Interviewer: The surface in question is one face of a carrier domain-containing protein from a Bacteroidota bacterium: helices and loops, rich in acidic side chains, with a greasy patch among them. The binder is an antibody Fv. What should a reader know before the first mutation?

Target: MSDKLKIEEALFAYVKENTYKETDSLTADTMLFVEGIFDSMGFALLLDHLEEAFGVSPDDDDLVEENFESINAIVAFIEKKRLSDS
Starting binder, heavy then light chain: VH: QVQLVQSGAEVKKPGASVKVSCKASGYTFTKSKMSWVRQAPGQGIEWMGWIRPNNGDTNYAQKVQGRVTMTTDRSTSTAYMDLRSLRSDDTAVYYCARDARDENSGRRRYSPMGVWGQGTTVTVSS VL: DVVMTQSPLSLPVTLGQPASISCRSSQSDLTIVEQGLINWFQQRPGQSPRRLIYKLYFRDSGVPDRFSGSGSGTDFTLKISRVEAEDVGFYYCMQSLNGLYTFGGGTKVEIK

Structure prediction before any mutation:
Amino acid sequence: MSDKLKIEEALFAYVKENTYKETDSLTADTMLFVEGIFDSMGFALLLDHLEEAFGVSPDDDDLVEENFESINAIVAFIEKKRLSDS
Amino acid sequence: QVQLVQSGAEVKKPGASVKVSCKASGYTFTKSKMSWVRQAPGQGIEWMGWIRPNNGDTNYAQKVQGRVTMTTDRSTSTAYMDLRSLRSDDTAVYYCARDARDENSGRRRYSPMGVWGQGTTVTVSS
Amino acid sequence: DVVMTQSPLSLPVTLGQPASISCRSSQSDLTIVEQGLINWFQQRPGQSPRRLIYKLYFRDSGVPDRFSGSGSGTDFTLKISRVEAEDVGFYYCMQSLNGLYTFGGGTKVEIK
């Protein structure tokens, strides 16, 4: 199983457990902030989760909505940071 | 244990330049940005810019663009701020401050300006 | 260019009472991520500034739990639940946006 699929599965589980919004229609392309799945507190907690679960510590330049707006975006961001950290 | 120790006070005439140093210890110097700010007497904090020690990238505030150069010397873990064409309104306390982790939180993310130097007074008068 | 507007400029408080400091960003279209890039600094008389709050909500280690940050949109608040004598000094918000750090004008907290 690819690391990408493992990361994606973990993020689906995290998002489903960490929002008050209905998630039956959640996909990897769902716009997490636009659709209200996460607010600013949800984003702050997501950053903690990325460190805890994936060892990824975003720097200031990484903190743009494009990197975190969907599960697909977060997966791509995690993969990018892991390569630079290797 | 993390410390930023700045160079001593400077008195300058208008038109001169000043170079303030900031020696870092207690962390890996190349891991975080170093900012420079200043505070004129009785005034608030004004950010001047930052430098990334690992590659030399800089970003300067518009107000000082063209007059400031920020550099580092990785062999001595020292950051420098050089301000040219000094004016009387450049009189201020100048601080270095680095992005820093929240110590003892378990978080490894660097967040802005978590550790500060003691300040360097620069006086510009004729 | 972004401007961070703090209010009040001077905040006289009674010991043991709450205090609230407001900070507003001139950038009207902040994303959720950008709204979380607010920091708060304290400068006691005669001292260098120190960071109190980062990423809008998190207290630095060693900062008393009477300090808390909150906000959304363009409006951000630092609260002190019970002011103590050691809280006298200046407080600054700072927004990190597009590689630029922008400080508010500051709020002087003093005991009346």

Designer: That everything here, structures and outcomes alike, comes from a structural model: these are plausible predictions that no experiment has checked. Numbering runs sequentially along each chain. HC and LC mark binder residues; a residue without a prefix belongs to the target. In the starting model, HC Lys33, Arg52, Arg107 and Arg109 form salt bridges with acidic residues from Asp48 to Asp61, while LC Ile32 and Val33 pack around Phe33. Each candidate is compared with the parent sequence, the best design so far.

Interviewer: The first candidate combines HC Arg109→Gln with HC Pro112→Arg. How does it fare?

Designer: It is expected to be a weaker binder, so the parent sequence stays. HC Arg109 pairs with Asp48 and Glu51 and packs on Leu47, Ser57 and Pro58; HC Pro112 packs on Asp60. Neutral Gln cannot form those salt bridges, which may matter, but the model gives no reliable pose and the two mutations cannot be separated.

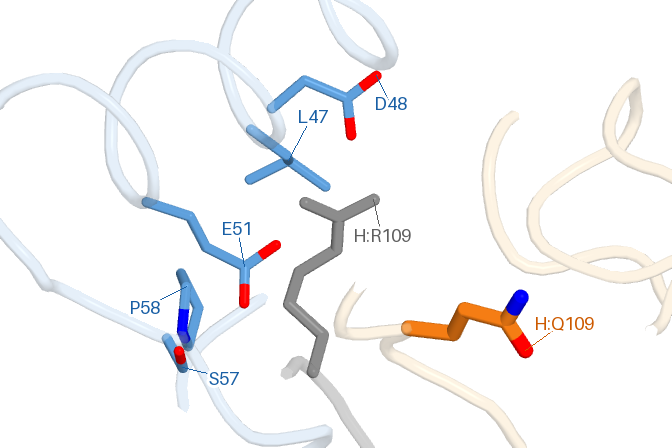
HC Arg109→Gln laid onto the earlier design's pose, with the old side chain in gray, the new one in orange and target residues Leu47, Asp48, Glu51, Ser57 and Pro58 in blue. Dashes in these pictures mark polar contacts in a single prediction; the text goes by what most predictions agree on, which may be fewer bonds.

Interviewer: Next come three light-chain mutations: Ile32→Pro, Phe58→Leu and Tyr101→Arg.

Designer: The predicted effect is negative, and none is kept. LC Ile32 packs on Phe33, Asp39 and Ser40, LC Phe58 on Ala44, and LC Tyr101 hydrogen-bonds to Asp60. The new contacts can't be read with confidence. Leu lacks the aromatic ring of Phe, a possible cost, though any of the three could be responsible.

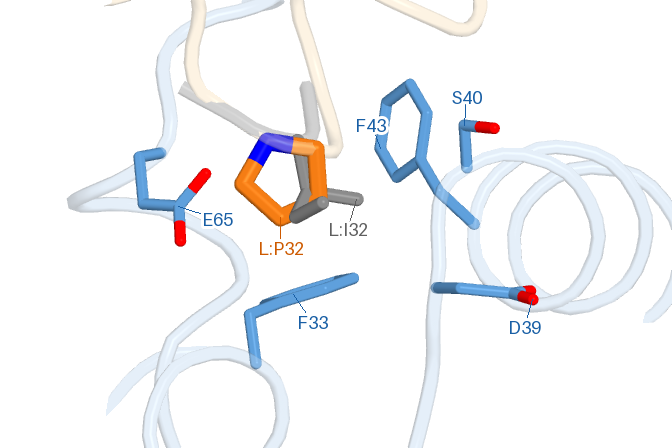
LC Ile32→Pro beside target residues Phe33, Asp39, Ser40, Phe43 and Glu65.

Interviewer: And HC Arg108→Tyr with LC Val33→Thr and LC Phe58→Leu?

Designer: This trio is computed to be unfavorable, and the parent sequence is unchanged. LC Val33 sits against Phe33, Phe43, Leu63 and Val64, and its backbone hydrogen-bonds to Glu65. Thr puts a polar group in that greasy setting, which probably doesn't suit it. HC Arg108 packs on Glu51, so its loss may count too; the replacement contacts are unresolved.

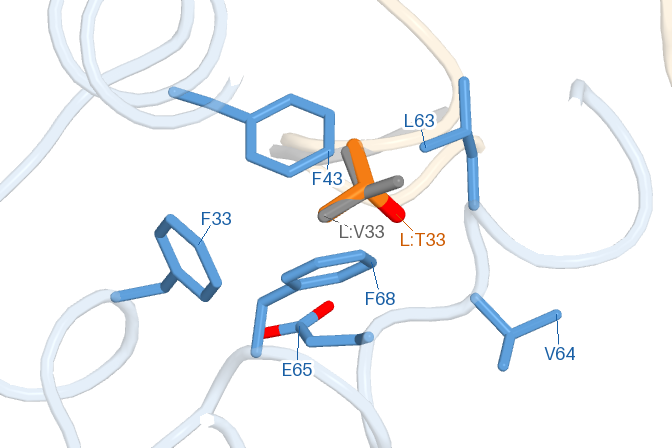
LC Val33→Thr among target residues Phe33, Phe43, Leu63, Val64, Glu65 and Phe68.

Interviewer: What about HC Arg52→Gln together with LC Leu37→Phe?

Designer: It is expected to hurt badly, so neither is carried forward. HC Arg52 has a salt bridge with Asp61, which neutral Gln can't reproduce; LC Leu37 packs on Leu63. The larger Phe may fit poorly there, but without a dependable pose the blame can't be assigned.

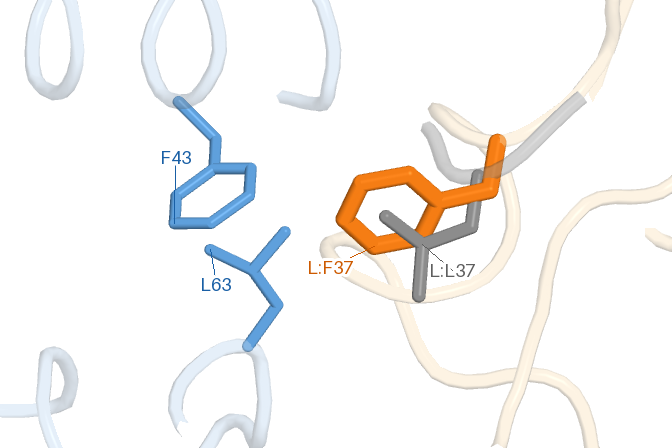
LC Leu37→Phe near target residues Phe43 and Leu63.

Interviewer: Now HC Phe29→Ser and HC Pro112→Ala.

Designer: This pair is expected to help, and both mutations enter the parent sequence. HC residue 29 has no steady target contact before or after. At 112, Pro packs on Asp60, whereas the backbone of Ala hydrogen-bonds to it. HC Ser111 also gains a hydrogen bond to Asp60, and HC Arg107 a salt bridge with Glu52. HC Arg109 lets go of Leu47. The added polar contacts plausibly explain the gain, though the pair is not split.

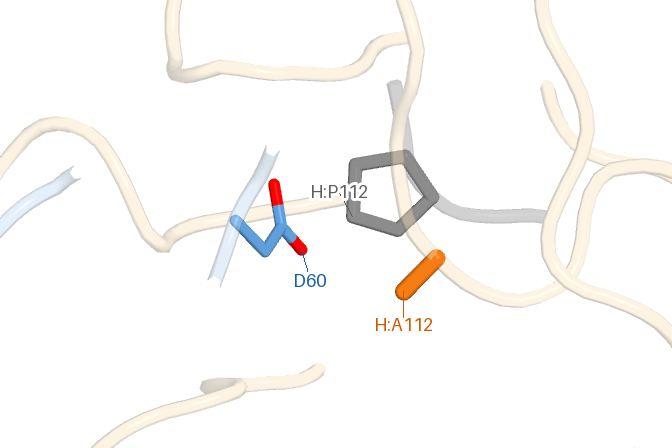
HC Pro112→Ala next to target residue Asp60.

Interviewer: From that new parent sequence, the next candidate has HC Ser111→Asp, LC Gly36→Glu and LC Asn39→Leu.

Designer: The predicted effect is negative, and all three are dropped. HC Asp111 loses the hydrogen bond to Asp60. LC Glu36 does gain packing on Ser40, Phe43 and Ala44, where Gly only grazed Leu63; LC Leu39 has no steady contact. Two more negative charges facing an acidic surface are a likely handicap.

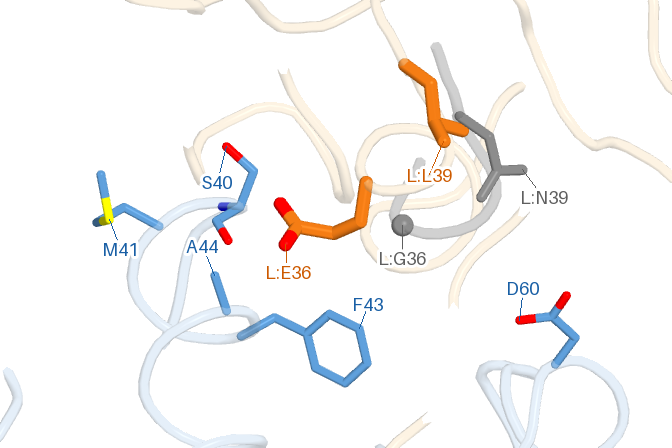
LC Gly36→Glu and LC Asn39→Leu with target residues Ser40, Met41, Phe43, Ala44 and Asp60.

Interviewer: HC Tyr110→Trp and LC Ile32→Leu look like gentle swaps. What does the model say?

Designer: They are computed to be unfavorable, so the parent sequence holds. HC Trp110 still packs on Asp59, as Tyr does. LC Leu32 keeps Phe33, Asp39 and Ser40 but loses Phe43. That is a small change, and the contacts don't really explain the result.

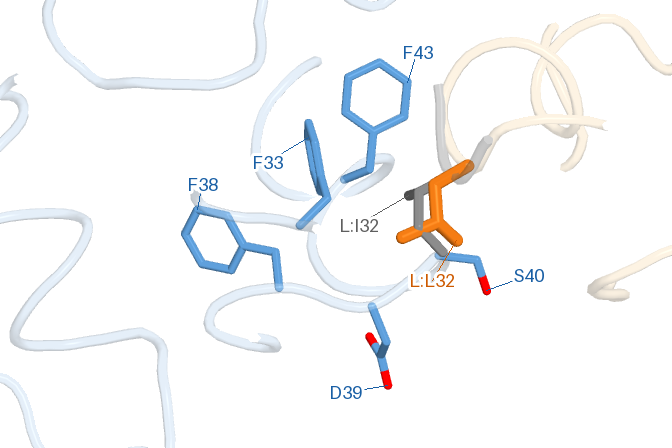
LC Ile32→Leu beside target residues Phe33, Phe38, Asp39, Ser40 and Phe43.

Interviewer: The next trio is HC Arg109→Asn, LC Ile32→Met and LC Val33→Asp.

Designer: It is expected to be a much weaker binder and is set aside. LC Val33 packs on Phe33, Phe43, Leu63, Val64, Glu65 and Phe68. A charged Asp in that greasy pocket, close to acidic Glu65, is the likeliest problem, though no trustworthy pose confirms it and the other two changes may contribute.

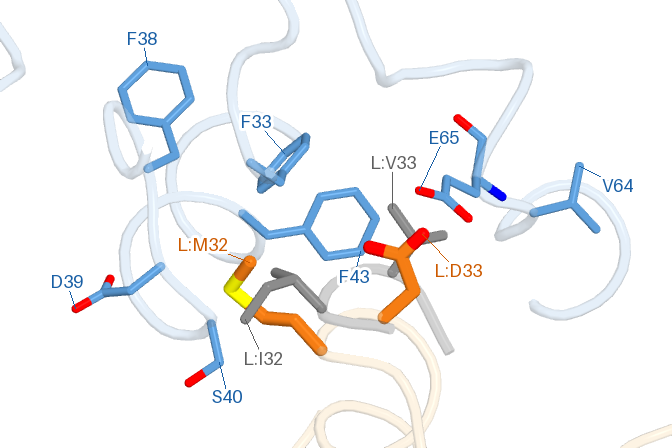
LC Val33→Asp and LC Ile32→Met near target residues Phe33, Phe38, Asp39, Ser40, Phe43, Val64 and Glu65.

Interviewer: HC Arg107→Lys, HC Ser111→Leu and LC Tyr57→Asp?

Designer: The predicted effect is strongly negative; nothing is kept. HC Arg107 bridges to Asp48 and Glu52, HC Ser111 hydrogen-bonds to Asp60, and LC Tyr57 hydrogen-bonds to Ser40 while packing on Met41 and Ala44. Lys keeps the positive charge, but Leu can't hydrogen-bond through its side chain and Asp has no ring to pack. Those losses may explain the drop, although the model can't place the new side chains.

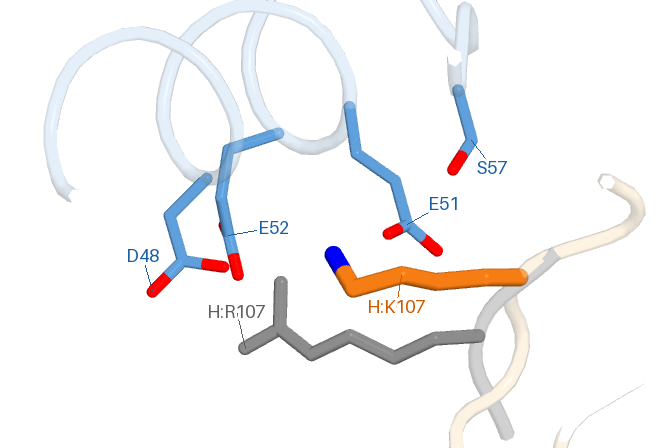
HC Arg107→Lys laid onto the earlier design's pose, with target residues Asp48, Glu51, Glu52 and Ser57.

Interviewer: Then two asparagines, HC Ala112→Asn and LC Ile32→Asn.

Designer: They are expected to hurt, and the parent sequence stands. Both make hydrogen bonds: HC Asn112 to Asp60, and LC Asn32 to the backbone of Ser40. Yet LC residue 32 loses Phe43, LC Val33 loses Phe33 and Phe68, and HC Ser111 loses Asp60. Polar Asn probably suits the greasy patch less well than Ile.

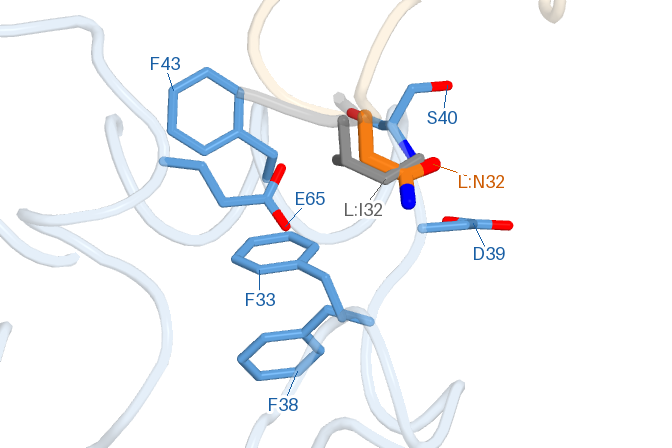
LC Ile32→Asn with target residues Phe33, Phe38, Asp39, Ser40, Phe43 and Glu65.

Interviewer: What of two arginines, HC Tyr110→Arg and LC Val33→Arg?

Designer: This candidate is computed to be highly unfavorable, and both are rejected. HC Tyr110 packs on Asp59, and LC Val33 lies in the greasy pocket. A long, charged side chain there is probably a poor match, even with Glu65 nearby. The model offers no clear replacement contacts.

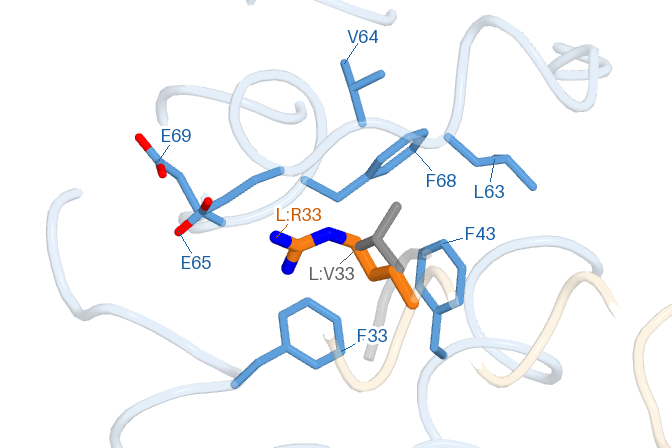
LC Val33→Arg among target residues Phe33, Phe43, Leu63, Val64, Glu65, Phe68 and Glu69.

Interviewer: HC Arg108→Tyr returns, now with LC Val33→Leu.

Designer: Again a weaker binder is expected, and the parent sequence remains. HC Tyr108 packs on Glu51 but gives up backbone hydrogen bonds to Glu51 and Ser57. LC Leu33 keeps most of Val's packing and loses Leu63. Since Leu is as greasy as Val, polarity can't be the fault at 33; the lost positive charge at HC 108 may contribute.

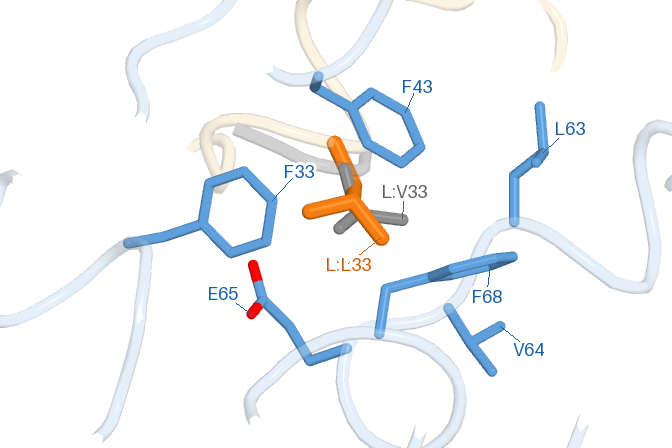
LC Val33→Leu with target residues Phe33, Phe43, Leu63, Val64, Glu65 and Phe68.

Interviewer: And HC Tyr110→His, LC Ile32→Phe and LC Val33→Tyr?

Designer: The trio is expected to hurt a great deal, so it goes no further. Two bulky aromatic rings replace the smaller side chains that pack around Phe33 and Phe43. Crowding is a reasonable guess, but the pose is too uncertain to show it.

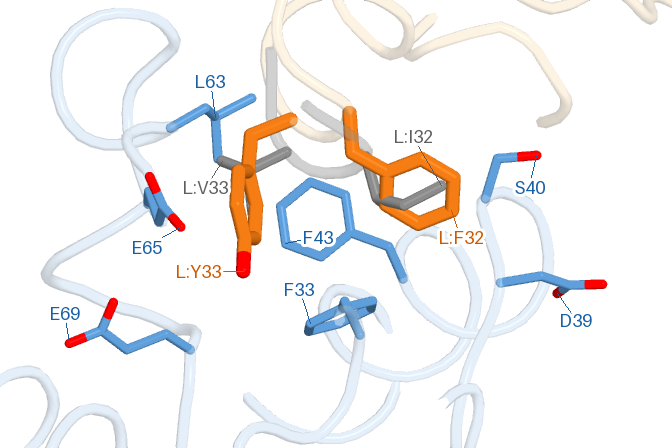
LC Val33→Tyr and LC Ile32→Phe near target residues Phe33, Asp39, Ser40, Phe43, Leu63, Glu65 and Glu69.

Interviewer: Next, HC Arg52→Tyr, LC Gly36→Phe and LC Tyr57→Trp.

Designer: It is expected to be a far stronger binder, and all three join the parent sequence. LC Phe36 packs on Ser40, Phe43, Ala44 and Leu47, where Gly offers almost nothing. LC Trp57 keeps its packing but loses the hydrogen bond to Ser40, and HC Tyr52 gives up the salt bridge with Asp61. HC Lys31 gains one with Asp85. The new greasy packing at LC 36 is the likeliest source, though no candidate isolates it.

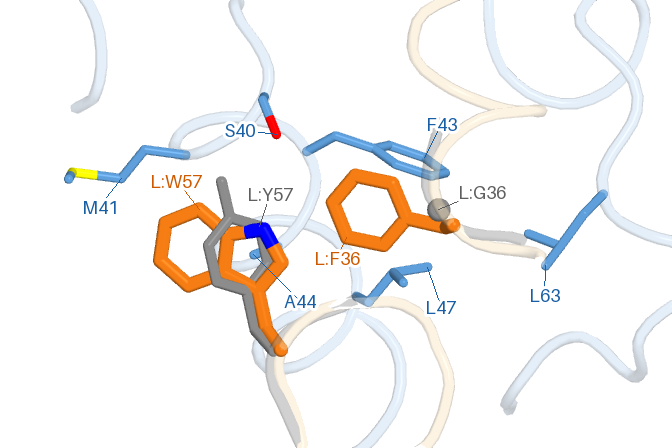
LC Tyr57→Trp and LC Gly36→Phe with target residues Ser40, Met41, Phe43, Ala44, Leu47 and Leu63.

Interviewer: On that parent sequence, HC Lys31→Thr and LC Ile32→Phe.

Designer: The predicted effect is heavily negative, and neither stays. HC Thr31 loses the salt bridge with Asp85. LC Phe32 actually gains packing on Ser40 and Phe43, but LC Phe36 loses Leu47 and LC Thr31 loses Glu65. The larger ring may be disturbing its neighbors; the lost charge may matter as well.

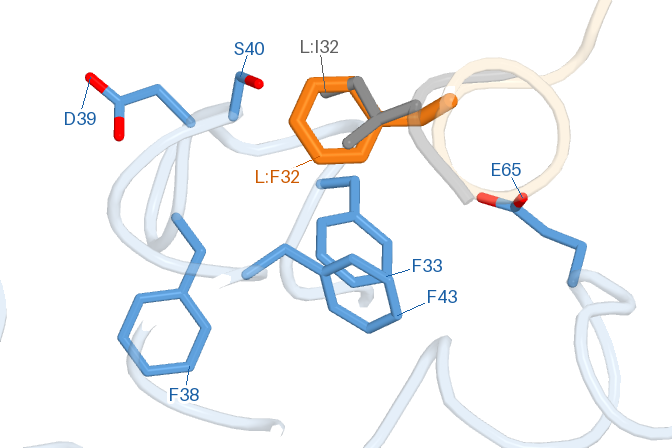
LC Ile32→Phe beside target residues Phe33, Phe38, Asp39, Ser40, Phe43 and Glu65.

Interviewer: HC Lys33→Arg, HC Tyr110→Leu and LC Leu56→Gly?

Designer: These are computed to be unfavorable together, leaving the parent sequence as it was. HC Arg33 keeps the salt bridge with Asp61, HC Leu110 packs on Asp59, and LC Gly56 loses only a light touch on Ser40. Elsewhere, HC Ser111 and HC Ala112 lose their hydrogen bonds to Asp60, which may be the real cost.

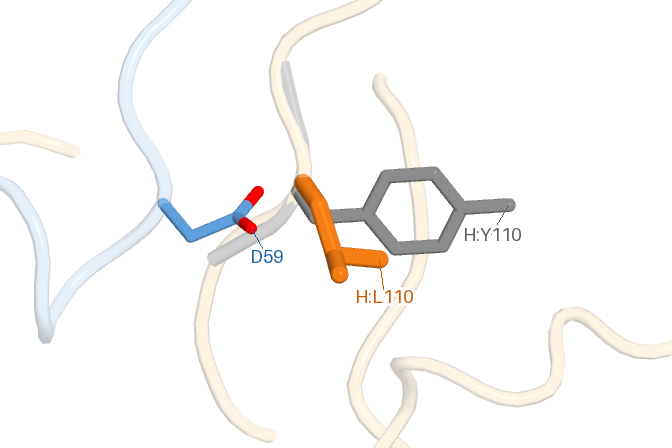
HC Tyr110→Leu next to target residue Asp59.

Interviewer: Now HC Arg109→Gly, LC Val33→Ile and LC Trp57→Tyr.

Designer: The predicted effect is positive, and all three are carried forward. HC Gly109 gives up salt bridges with Asp48 and Glu51. LC Ile33 packs on the same six residues as Val, and LC Tyr57 restores the hydrogen bond to Ser40. HC Tyr110 gains packing on Asp59 and a backbone hydrogen bond to it. These gains may outweigh the lost charge pairs, but the shares can't be divided.

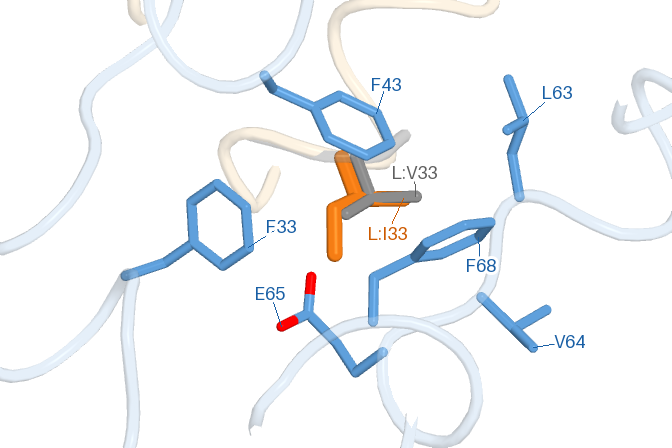
LC Val33→Ile among target residues Phe33, Phe43, Leu63, Val64, Glu65 and Phe68.

Interviewer: And HC Arg107→His, HC Arg108→Lys and LC Ile32→Glu?

Designer: This one is expected to be a weaker binder, and the parent sequence is kept. HC His107 loses the salt bridge with Asp48, although HC Lys108 picks one up. LC Glu32 hydrogen-bonds to the backbone of Ser40 but no longer packs on that residue. A negative charge beside Asp39 is probably unwelcome.

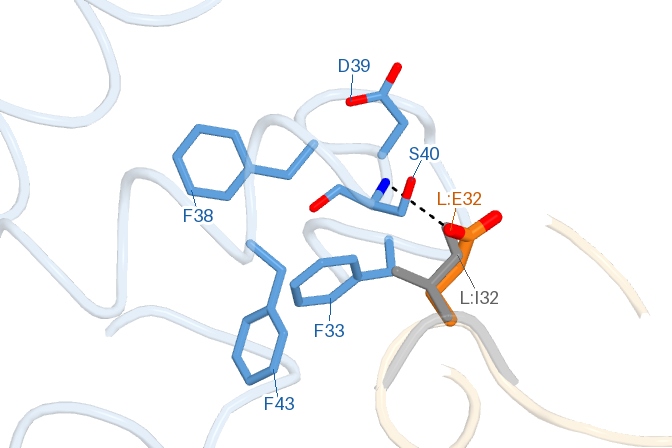
LC Ile32→Glu with target residues Phe33, Phe38, Asp39, Ser40 and Phe43.

Interviewer: Which design is the overall best, then?

Designer: The parent sequence that came out of the HC Arg109→Gly candidate, predicted to be far stronger than the start. It also carries HC Phe29→Ser, HC Arg52→Tyr, HC Pro112→Ala, LC Gly36→Phe and LC Val33→Ile, with LC 57 back to Tyr.

Final binder, heavy then light chain: VH: QVQLVQSGAEVKKPGASVKVSCKASGYTSTKSKMSWVRQAPGQGIEWMGWIYPNNGDTNYAQKVQGRVTMTTDRSTSTAYMDLRSLRSDDTAVYYCARDARDENSGRRGYSAMGVWGQGTTVTVSS VL: DVVMTQSPLSLPVTLGQPASISCRSSQSDLTIIEQFLINWFQQRPGQSPRRLIYKLYFRDSGVPDRFSGSGSGTDFTLKISRVEAEDVGFYYCMQSLNGLYTFGGGTKVEIK

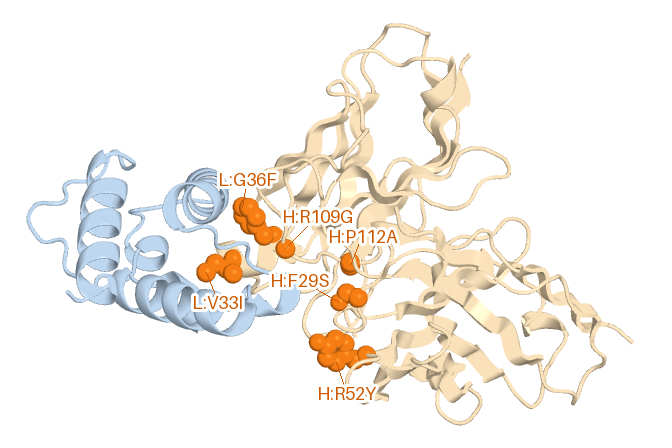
The whole final complex, with the target in pale blue, the binder in pale orange and the side chains that differ from the start as orange spheres.

Interviewer: What does this target want from a binder?

Designer: The predictions favor a greasy light-chain center flanked by positive charge and hydrogen bonds. At LC 33 they favor Val or Ile against Phe33, Phe43 and Leu63; candidates with Thr, Asp, Arg, Tyr or Leu there all fall back. LC 32 favors Ile, since every candidate replacing it loses. LC 36 favors Phe over Gly or Glu, and LC 57 an aromatic residue, with Tyr adding a hydrogen bond to Ser40.

On the heavy chain, Arg107 pairs with Asp48, and candidates with Lys or His there do worse. Lys33 pairs with Asp61. Ser111 and Ala112 hydrogen-bond to Asp60, and Tyr110 outlasts four replacements. Not every charge pair is essential: Arg52 and Arg109 both give way in improved candidates, though other replacements there appear in losing ones.

What to avoid is added negative charge facing this acidic surface, and polar, charged or oversized side chains in the greasy pocket. Most mutations are tested in company, so these are leanings of the model, not isolated effects.